The target is the HTH asnC-type domain-containing protein from Acidiplasma aeolicum.

Target sequence: MWEDILSGVLDETDIKILNLLLENGRMSDKSIGDLLKMSKSAIRARRLRLQENGYIKFIGLLVLQNLNLTYIDLLIKIKGSVNHNYIDELFDFIENNDHIYEITEYVGDYDFLIRIFDKNLLKVKRDVYNVIHKFDIIEKYKIMIAAKSHKAWGIKLS

Starting minibinder: GPTIYEIIDEVMKLVFEKNFDALLEFVKQGLTVLNEEVPQAAKDAGYVKLLRFDFESGAIVHLFYDKDGELGLVEIIYEIN

Folding the sequences together gives this model.
């Protein structure tokens, strides 16, 4: 799959390294080298360049549903005549809130998706209400509450 | 009928508690909309059944169920006038 998608964007060796790391992000440079018949140092050099270019990042993902936690997704539509400065203030508020893990801009019926996590329901509701009411620029919203996530980040979760 | 804030508070509480029987009882205070088609995006996510409830406040609540009959997604929709 990735050889077709990334051909002409990355060289074939980098694509093979990425395929292994996408399956196991903790795979050592030595192990990758053994599989690809390359030295540990050659793999390390390529992996560091992939990271430096921002093509891959290594993070630990909490599977919140397995911890009996859920997240709230908030879709918002901005009023058509809103001053750009108010949109910038909304972005600043959202980006500076550690409990808001995602903001994604869409073309469609809604303008933004905002993903919220917090330690309890009261705090999640406060964060949702702060977005909805702090800035009088929102025309409509949709609150989505997932009871179960089946696949995320290319990984089956259930 | 309940206000939008009462709907948000109660629906979020009941979903978080996984009290889906109480959730269904609560959302039945709205008008049940029959024969609502499951949107393609929801079908792609594995949902085969949609129940829609329209409240006097202007809120719409959607309950999406998977092929095993389990509730998988709850949406609360509100247009600010």
């Amino acid at each position: 799959m990735w050889e077709d998608i990334l051909s002409g964007v990355l060289d074939e060796t980098d694509i093979k390294i990425l395929n292994l790391l996408l399956e196991n992000g903790r795979m050592s440079d030595k192990s990758i080298g053994d599989l690809l018949k390359m030295s540990k140092s050659a793999i390390r050099a390529r992996r560091l360049r992939l990271q430096e270019n921002g093509y891959i990042k290594f993070i630990g993902l909490l599977v919140l549903q397995n911890l009996n936690l859920t997240y709230i997704d908030l879709l918002i539509k901005i009023k058509g005549s809103v001053n750009h400065n108010y949109i910038d203030e909304l972005f600043d508020f959202i980006e500076n809130n550690d409990h808001i893990y995602e903001i994604t801009e869409y073309v469609g019926d809604y303008d933004f998706l905002i993903r919220i996590f917090d330690k309890n329901l009261l705090k999640v509701k406060r964060d949702v209400y702060n977005v909805i009411h702090k800035f009088d620029i929102i025309e409509k919203y949709k609150i989505m509450i997932a009871a179960k996530s089946h696949k995320a980040w290319g990984i089956k979760l259930s | 009928g309940p206000t939008i804030y009462e709907i948000i508070d109660e629906v979020m509480k009941l979903v978080f508690e996984k009290n889906f029987d109480a959730l269904l009882e609560f959302v039945k205070q709205g008008l049940t909309v029959l024969n609502e088609e499951v949107p393609q995006a929801a079908k792609d996510a594995g949902y085969v059944k949609l129940l829609r409830f329209d409240f006097e406040s202007g809120a719409i609540v959607h309950l999406f169920y998977d092929k095993d009959g389990e509730l998988g997604l709850v949406e609360i929709i509100y247009e600010i006038n």

Every structure and binding outcome here is computed, not measured.

## Round 1

Problem: How does the binder fare with p.Ile4Leu in helix 1 and p.Glu79Tyr in strand 3?

Solution: It scores below the starting design. Position 4 still only grazes target Tyr141. Tyr79 keeps the packing on target Lys140 and removes a like-charge pairing with Glu139, so the contacts leave the decline unexplained.

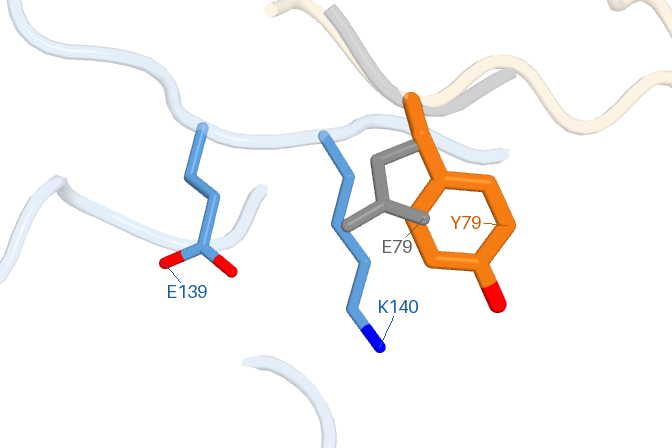
Mutation p.Glu79Tyr beside target Glu139 and Lys140, with the old side chain gray, the new orange and target residues blue. In every panel, a dashed line is a polar contact in that particular model; the text follows the consensus of the predictions, so the two can differ.

## Round 2

Problem: What follows from p.Ile4Glu and p.Met12Tyr in helix 1, with p.Leu73Val in strand 3?

Solution: Predicted binding is far weaker, with no reliable docked arrangement. Met12 lay against target Ile72, Leu121 and Lys125. A tyrosine hydroxyl may suit that largely nonpolar site poorly, though the other mutations could contribute.

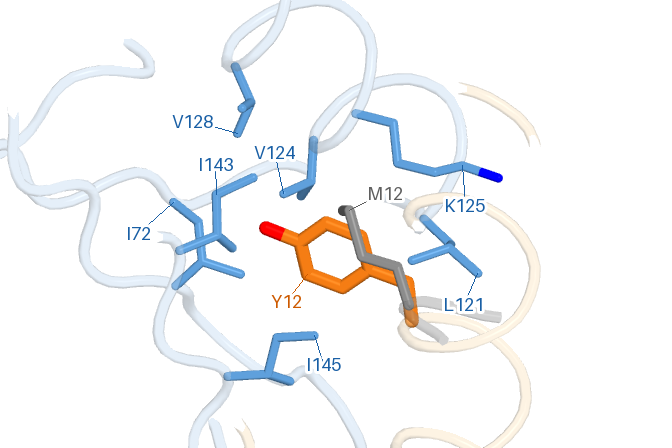
Mutation p.Met12Tyr among target Ile72, Leu121 and Lys125.

## Round 3

Problem: What do p.Leu73Phe and p.Val74Thr do in strand 3?

Solution: They make a poorer predicted binder, although Phe73 gains packing on target Met144. Thr74 keeps valine's backbone hydrogen bond and packing with target Ile145, but its hydroxyl may be costly against that hydrophobic neighbor.

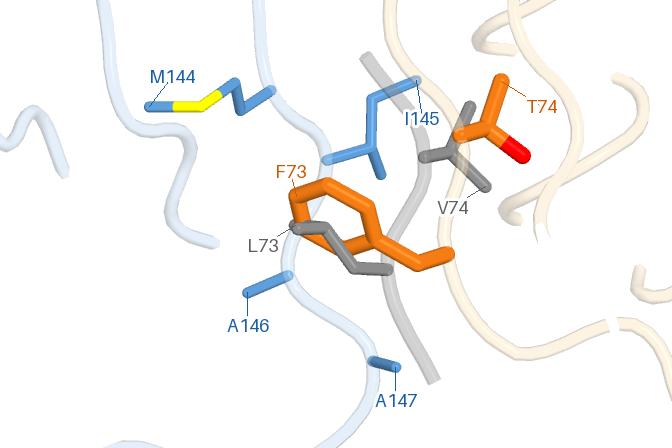
Mutations p.Val74Thr and p.Leu73Phe near target Met144 and Ile145.

## Round 4

Problem: How about p.Val11Tyr in helix 1, with p.Gly72Ile and p.Val74Ala in strand 3?

Solution: The combination is predicted to be severely damaging, and its placement is uncertain. Binder Gly72 and Val74 made backbone hydrogen bonds to target Ala147 and Ile145. Adding bulk at one and trimming the other may upset this strand pairing.

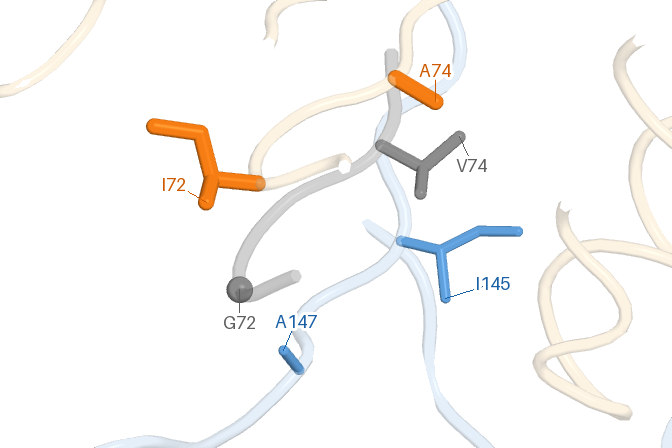
Mutations p.Val74Ala and p.Gly72Ile near target Ile145 and Ala147.

## Round 5

Problem: What happens with p.Glu79Arg and p.Ile80Lys, at the end of strand 3 and just beyond?

Solution: They are predicted to be tolerated, without a gain. Arg79 forms a salt bridge with target Glu139 but sits near positive Lys140, perhaps a wash. Lys80 keeps packing on target Ile138 and Tyr141 and adds a hydrogen bond to the Ile132 backbone.

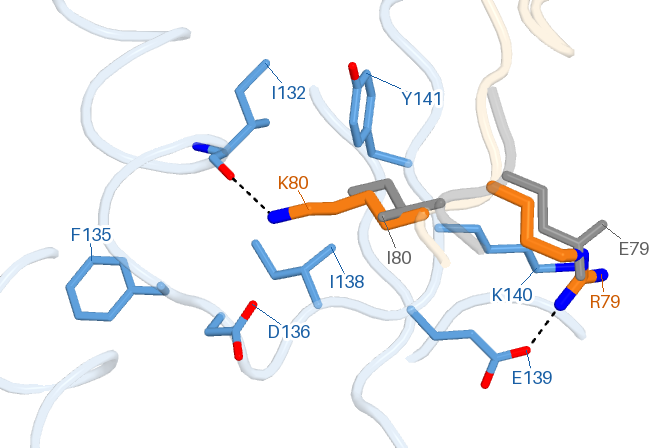
Mutations p.Ile80Lys and p.Glu79Arg near target Ile132, Ile138, Glu139 and Lys140.

## Round 6

Problem: Where do p.Met12Leu and p.Phe16Asn in helix 1, plus p.Ile76Asp in strand 3, leave the binder?

Solution: It scores far below the starting design and finds no dependable fit. Met12 and Phe16 both covered target Leu121, while Ile76 paired with target Ile143. Polar replacements at 16 and 76 plausibly undermine this hydrophobic region.

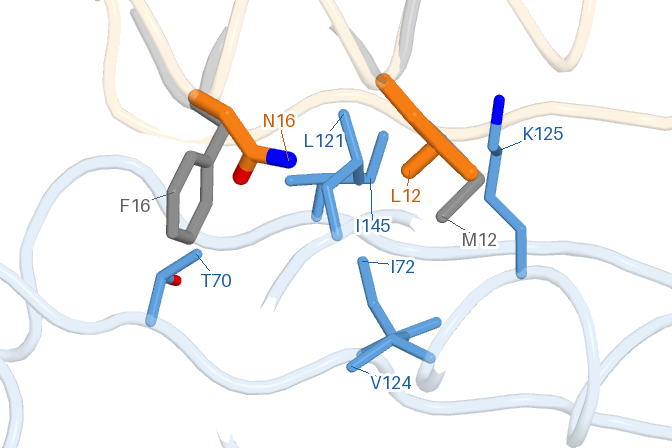
Mutations p.Met12Leu and p.Phe16Asn, laid onto the earlier design's pose, near target Thr70 and Leu121.

## Round 7

Problem: What comes of p.Ile4Glu in helix 1 with p.Tyr47Leu in a loop?

Solution: Predicted binding is about the same. Where isoleucine grazed target Tyr141, Glu4 hydrogen-bonds to it and to His133, while position 47 stays off the interface. Glu4 alone therefore seems unlikely to explain round 2. The starting design remains the best so far.

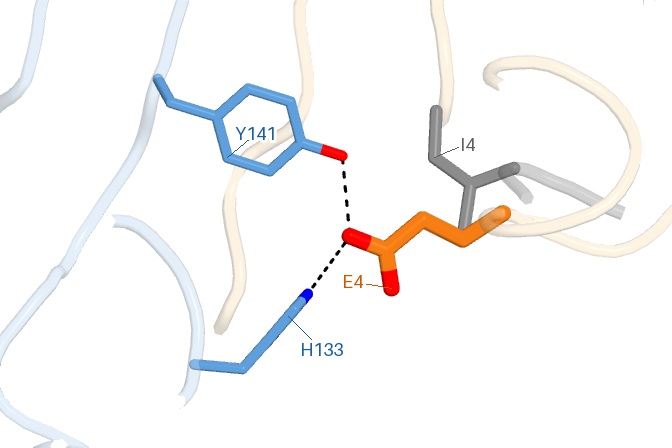
Mutation p.Ile4Glu beside target His133 and Tyr141.

## Round 8

Problem: How do p.Met12Phe in helix 1, p.His62Glu in strand 2 and p.Ile77Glu in strand 3 fare?

Solution: Together they make a better predicted binder, now the best design so far. Phe12 leaves target Ile72, keeps Leu121 and Lys125, and reaches Val124, Ile143 and Ile145, apparently filling the space between target helix and strand. Glu77 retains packing on target Lys142 and adds a hydrogen bond to Tyr110, while Glu62 makes no lasting contact. No mutation can take sole credit.

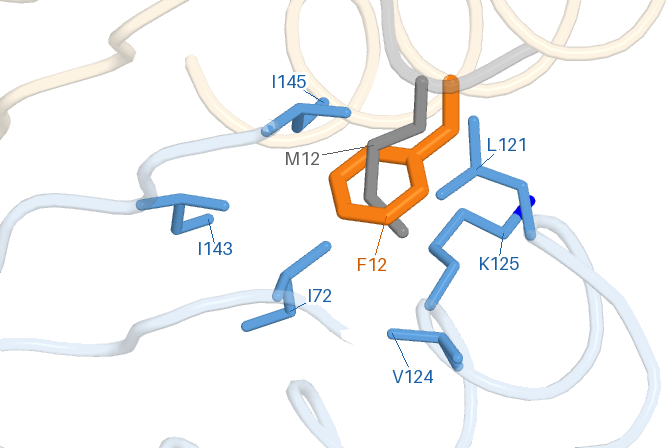
Mutation p.Met12Phe among target Leu121, Val124, Ile143 and Ile145.

## Round 9

Problem: What is the effect of p.Asp9Thr in helix 1 and p.Ile80Leu in the terminal loop?

Solution: Predicted binding is much weaker. Asp9 made a salt bridge with target Lys125 and a hydrogen bond to Tyr129, whereas neutral threonine only hydrogen-bonds to Lys125. Leu80 also loses packing on target Glu139, so either mutation may matter.

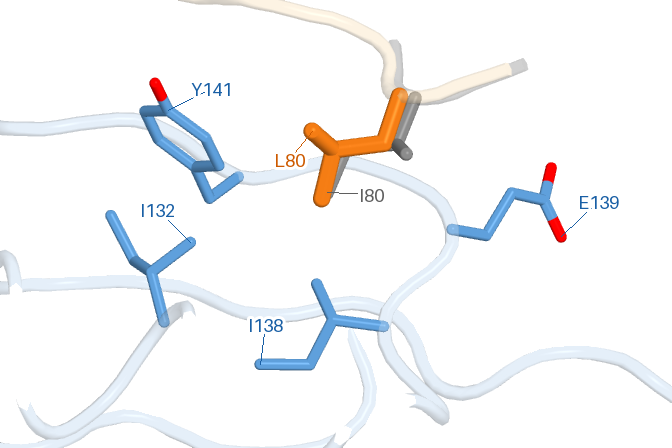
Mutation p.Ile80Leu near target Ile138, Glu139 and Tyr141.

## Round 10

Problem: What if p.Phe12Met in helix 1 accompanies p.Ile76Val and p.Glu79Ser in strand 3?

Solution: The variant scores far below the best design so far. Met12 regains target Ile72 but misses Ile143, suggesting a looser fit than the ring provides. Val76 keeps its backbone bond, while Ser79 gives up packing on target Lys140.

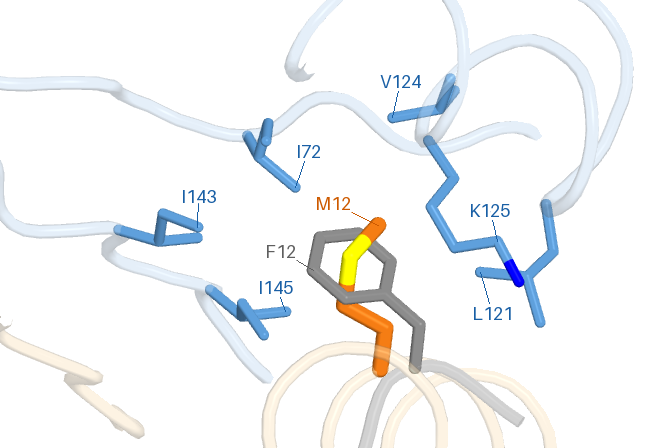
Mutation p.Phe12Met among target Ile72, Leu121 and Ile143.

## Round 11

Problem: How does p.Phe12Leu in helix 1 combine with p.Ile80Thr in the terminal loop?

Solution: The pair is predicted to be very damaging. Leu12 loses target Leu121, Val124 and Ile143. Thr80 trades packing on target Ile138 and Tyr141 for hydrogen bonds to the target backbone, which seem not to repay the lost nonpolar contact.

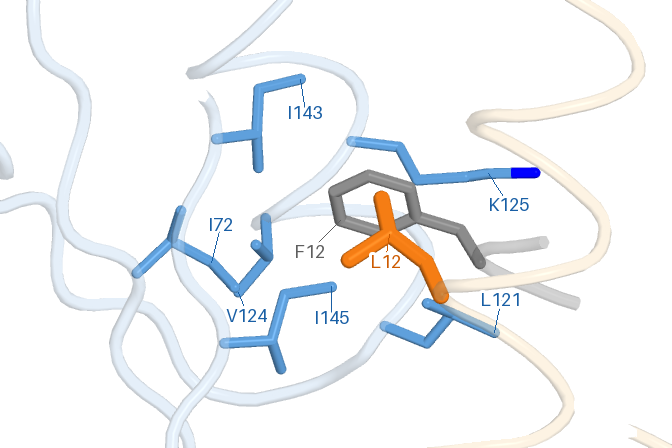
Mutation p.Phe12Leu among target Leu121, Val124, Lys125 and Ile143.

## Round 12

Problem: What do p.Ile8Ala and p.Phe16Ile do in helix 1?

Solution: They give a far poorer predicted binder, with no trustworthy docking. Ile8 nestled among target Lys125, Tyr129, Tyr141 and Ile143, and Phe16 covered Asn120, Leu121 and Leu122. Shrinking both probably removes much of the helix's grip.

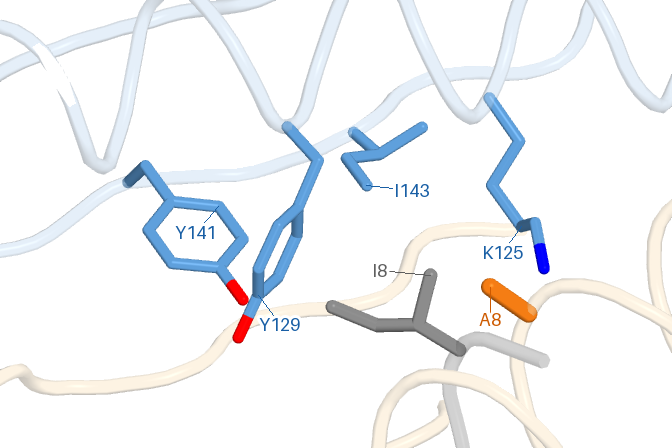
Mutation p.Ile8Ala among target Lys125, Tyr129, Tyr141 and Ile143.

## Round 13

Problem: What about p.Tyr5Glu and p.Lys13Leu, both in helix 1?

Solution: The pair is predicted to be advantageous and becomes the best design so far. Glu5 keeps a backbone-mediated hydrogen bond with target Tyr129 but loses tyrosine's packing there and its contacts with His133. Position 13 still just brushes target Leu122. Elsewhere, binder Asp66 gains a salt bridge with target Lys148, which may help, since the local contacts do not explain the gain.

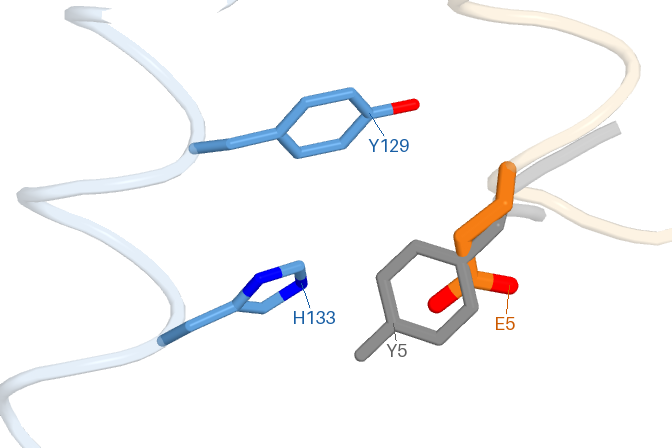
Mutation p.Tyr5Glu beside target Tyr129 and His133.

## Round 14

Problem: What results from p.Phe12Met in helix 1 with p.Ile80Leu in the terminal loop?

Solution: Predicted binding is far weaker. Met12 loses target Val124, Ile143 and Ile145, and Leu80 loses packing on Glu139. Each replacement of Phe12 has now accompanied a large decline, implicating the ring, though always alongside other mutations.

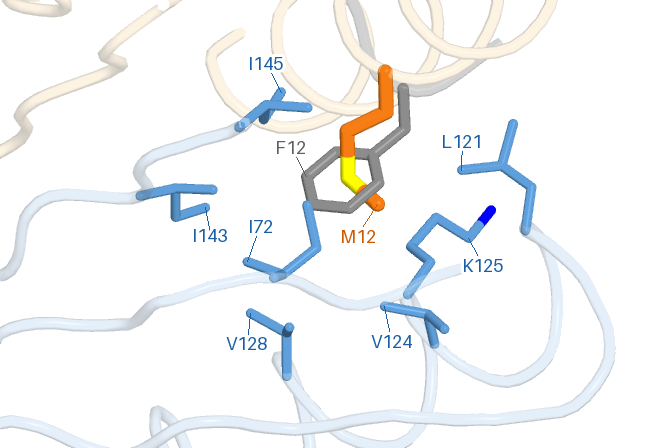
Mutation p.Phe12Met among target Val124, Ile143 and Ile145.

## Round 15

Problem: How does the binder take p.Glu5Arg in helix 1, with p.Glu75Lys and p.Tyr78Leu in strand 3?

Solution: It scores far below the best design so far, and no convincing complex emerges. Glu75 formed a salt bridge with target Lys142, which a lysine would probably repel. Tyr78's packing on target Tyr141 is also at stake.

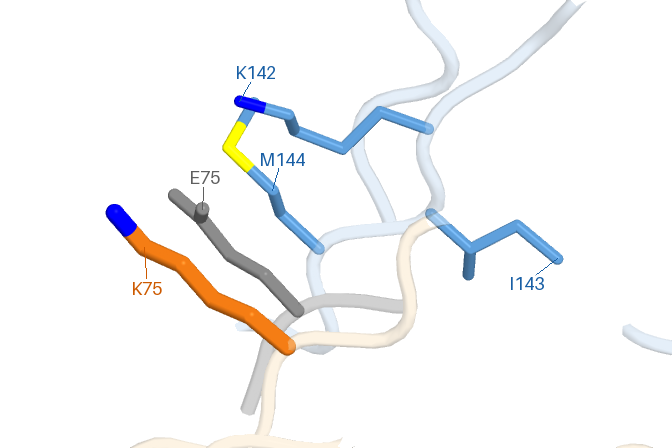
Mutation p.Glu75Lys near target Lys142 and Met144.

## Round 16

Problem: What follows from p.Asp9Thr in helix 1, p.Glu70Lys in a loop and p.Val74Ile in strand 3?

Solution: The result is a poorer predicted binder. Thr9 again forfeits the salt bridge with target Lys125, and Ile74 keeps its backbone bond to Ile145. Binder Lys70 may disfavor target Lys148, which glutamate had brushed and which now loses its bridge to binder Asp66.

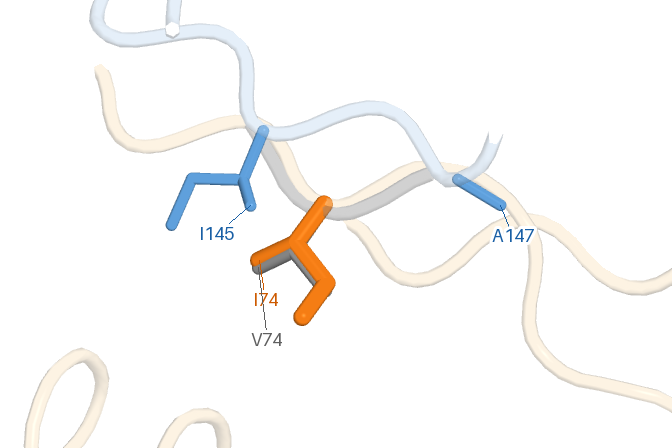
Mutation p.Val74Ile near target Ile145 and Ala147.

## Round 17

Problem: What do p.Phe16Leu in helix 1 and p.Leu71Phe in a loop bring?

Solution: They are predicted to be damaging. Leu16 holds target Leu121 and Leu122 but loses Asn120, and Phe71 gives up leucine's contact with Ala147. Binder Asp66 loses its salt bridge, and added packing along strand 3 apparently cannot compensate.

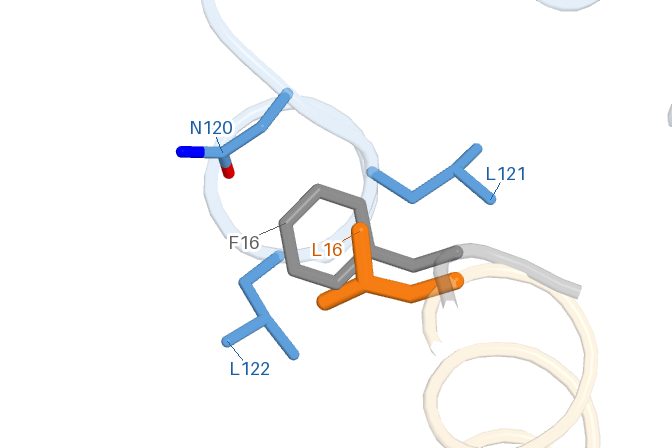
Mutation p.Phe16Leu beside target Asn120, Leu121 and Leu122.

## Round 18

Problem: How do p.Glu5Asp in helix 1 and p.Leu71Ser in a loop fare?

Solution: Predicted binding is weaker, although Asp5 adds a hydrogen bond to target His133. Ser71 leaves target Ala147 and binder Asp66 again loses Lys148, suggesting that Leu71 helps seat this loop.

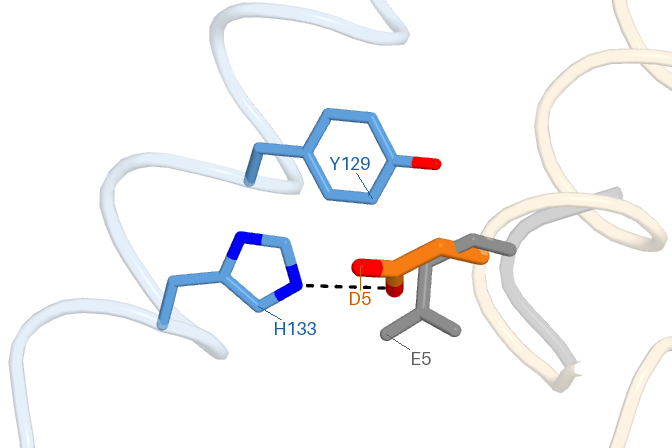
Mutation p.Glu5Asp beside target Tyr129 and His133.

## Round 19

Problem: What happens with p.Ile4Phe in helix 1 and p.Phe20Leu in helix 2?

Solution: The variant scores far below the best design so far. Phe4 now packs on target Tyr141, but binder Ile8 loses that contact, perhaps crowded out. Leu20 gives up phenylalanine's packing on target Ala147, and binder Asp66's salt bridge disappears.

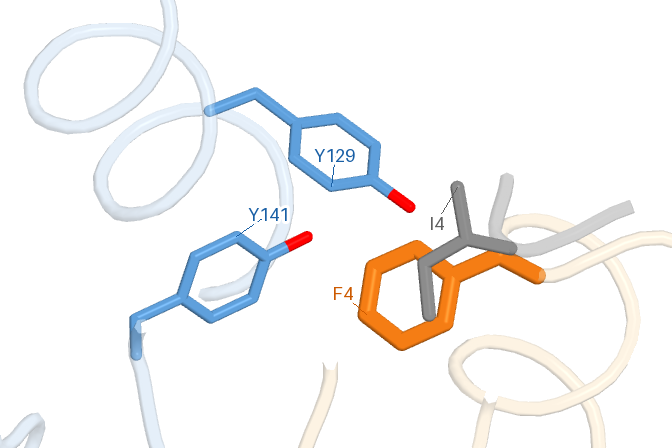
Mutation p.Ile4Phe near target Tyr129 and Tyr141.

## The final design

The overall best comes from round 13 and carries p.Tyr5Glu, p.Met12Phe, p.Lys13Leu, p.His62Glu and p.Ile77Glu. It is a far better predicted binder than the start, with a confidently modelled interface.

Final sequence: GPTIEEIIDEVFLLVFEKNFDALLEFVKQGLTVLNEEVPQAAKDAGYVKLLRFDFESGAIVELFYDKDGELGLVEIEYEIN

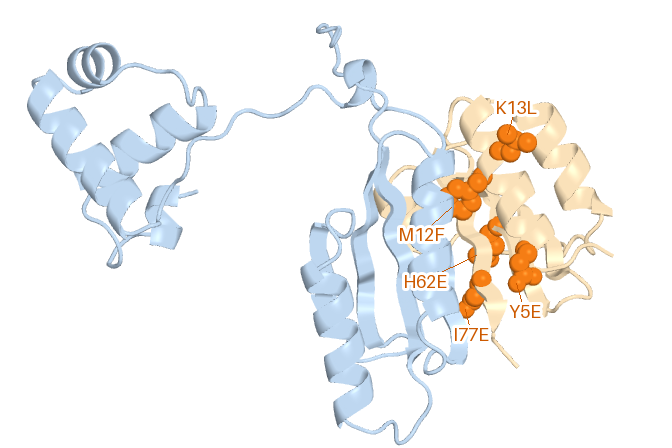
The final complex, with the target pale blue, the binder pale orange and side chains that differ from the start as orange spheres.

The predictions favor a binder whose strand 3 pairs backbone to backbone with the target's Glu139 to Ala147 stretch, while helix 1 supplies hydrophobic bulk. That means isoleucine at binder position 8 against target Tyr129, Tyr141 and Ile143, phenylalanine at 12 between Leu121 and Ile145, and phenylalanine at 16 over Leu121. Binder Phe20 and Leu71 cover target Ala147, and Tyr78 and Ile80 rest on Tyr141.

Around this core, the predictions favor acids facing the target's lysines: binder Asp9 for Lys125, Glu75 for Lys142 and Asp66 for Lys148. They argue against shrinking the hydrophobic anchors, removing or reversing these charges, and placing polar side chains at binder positions 74 and 76. Since mutations always came in groups, each single-position preference remains an inference.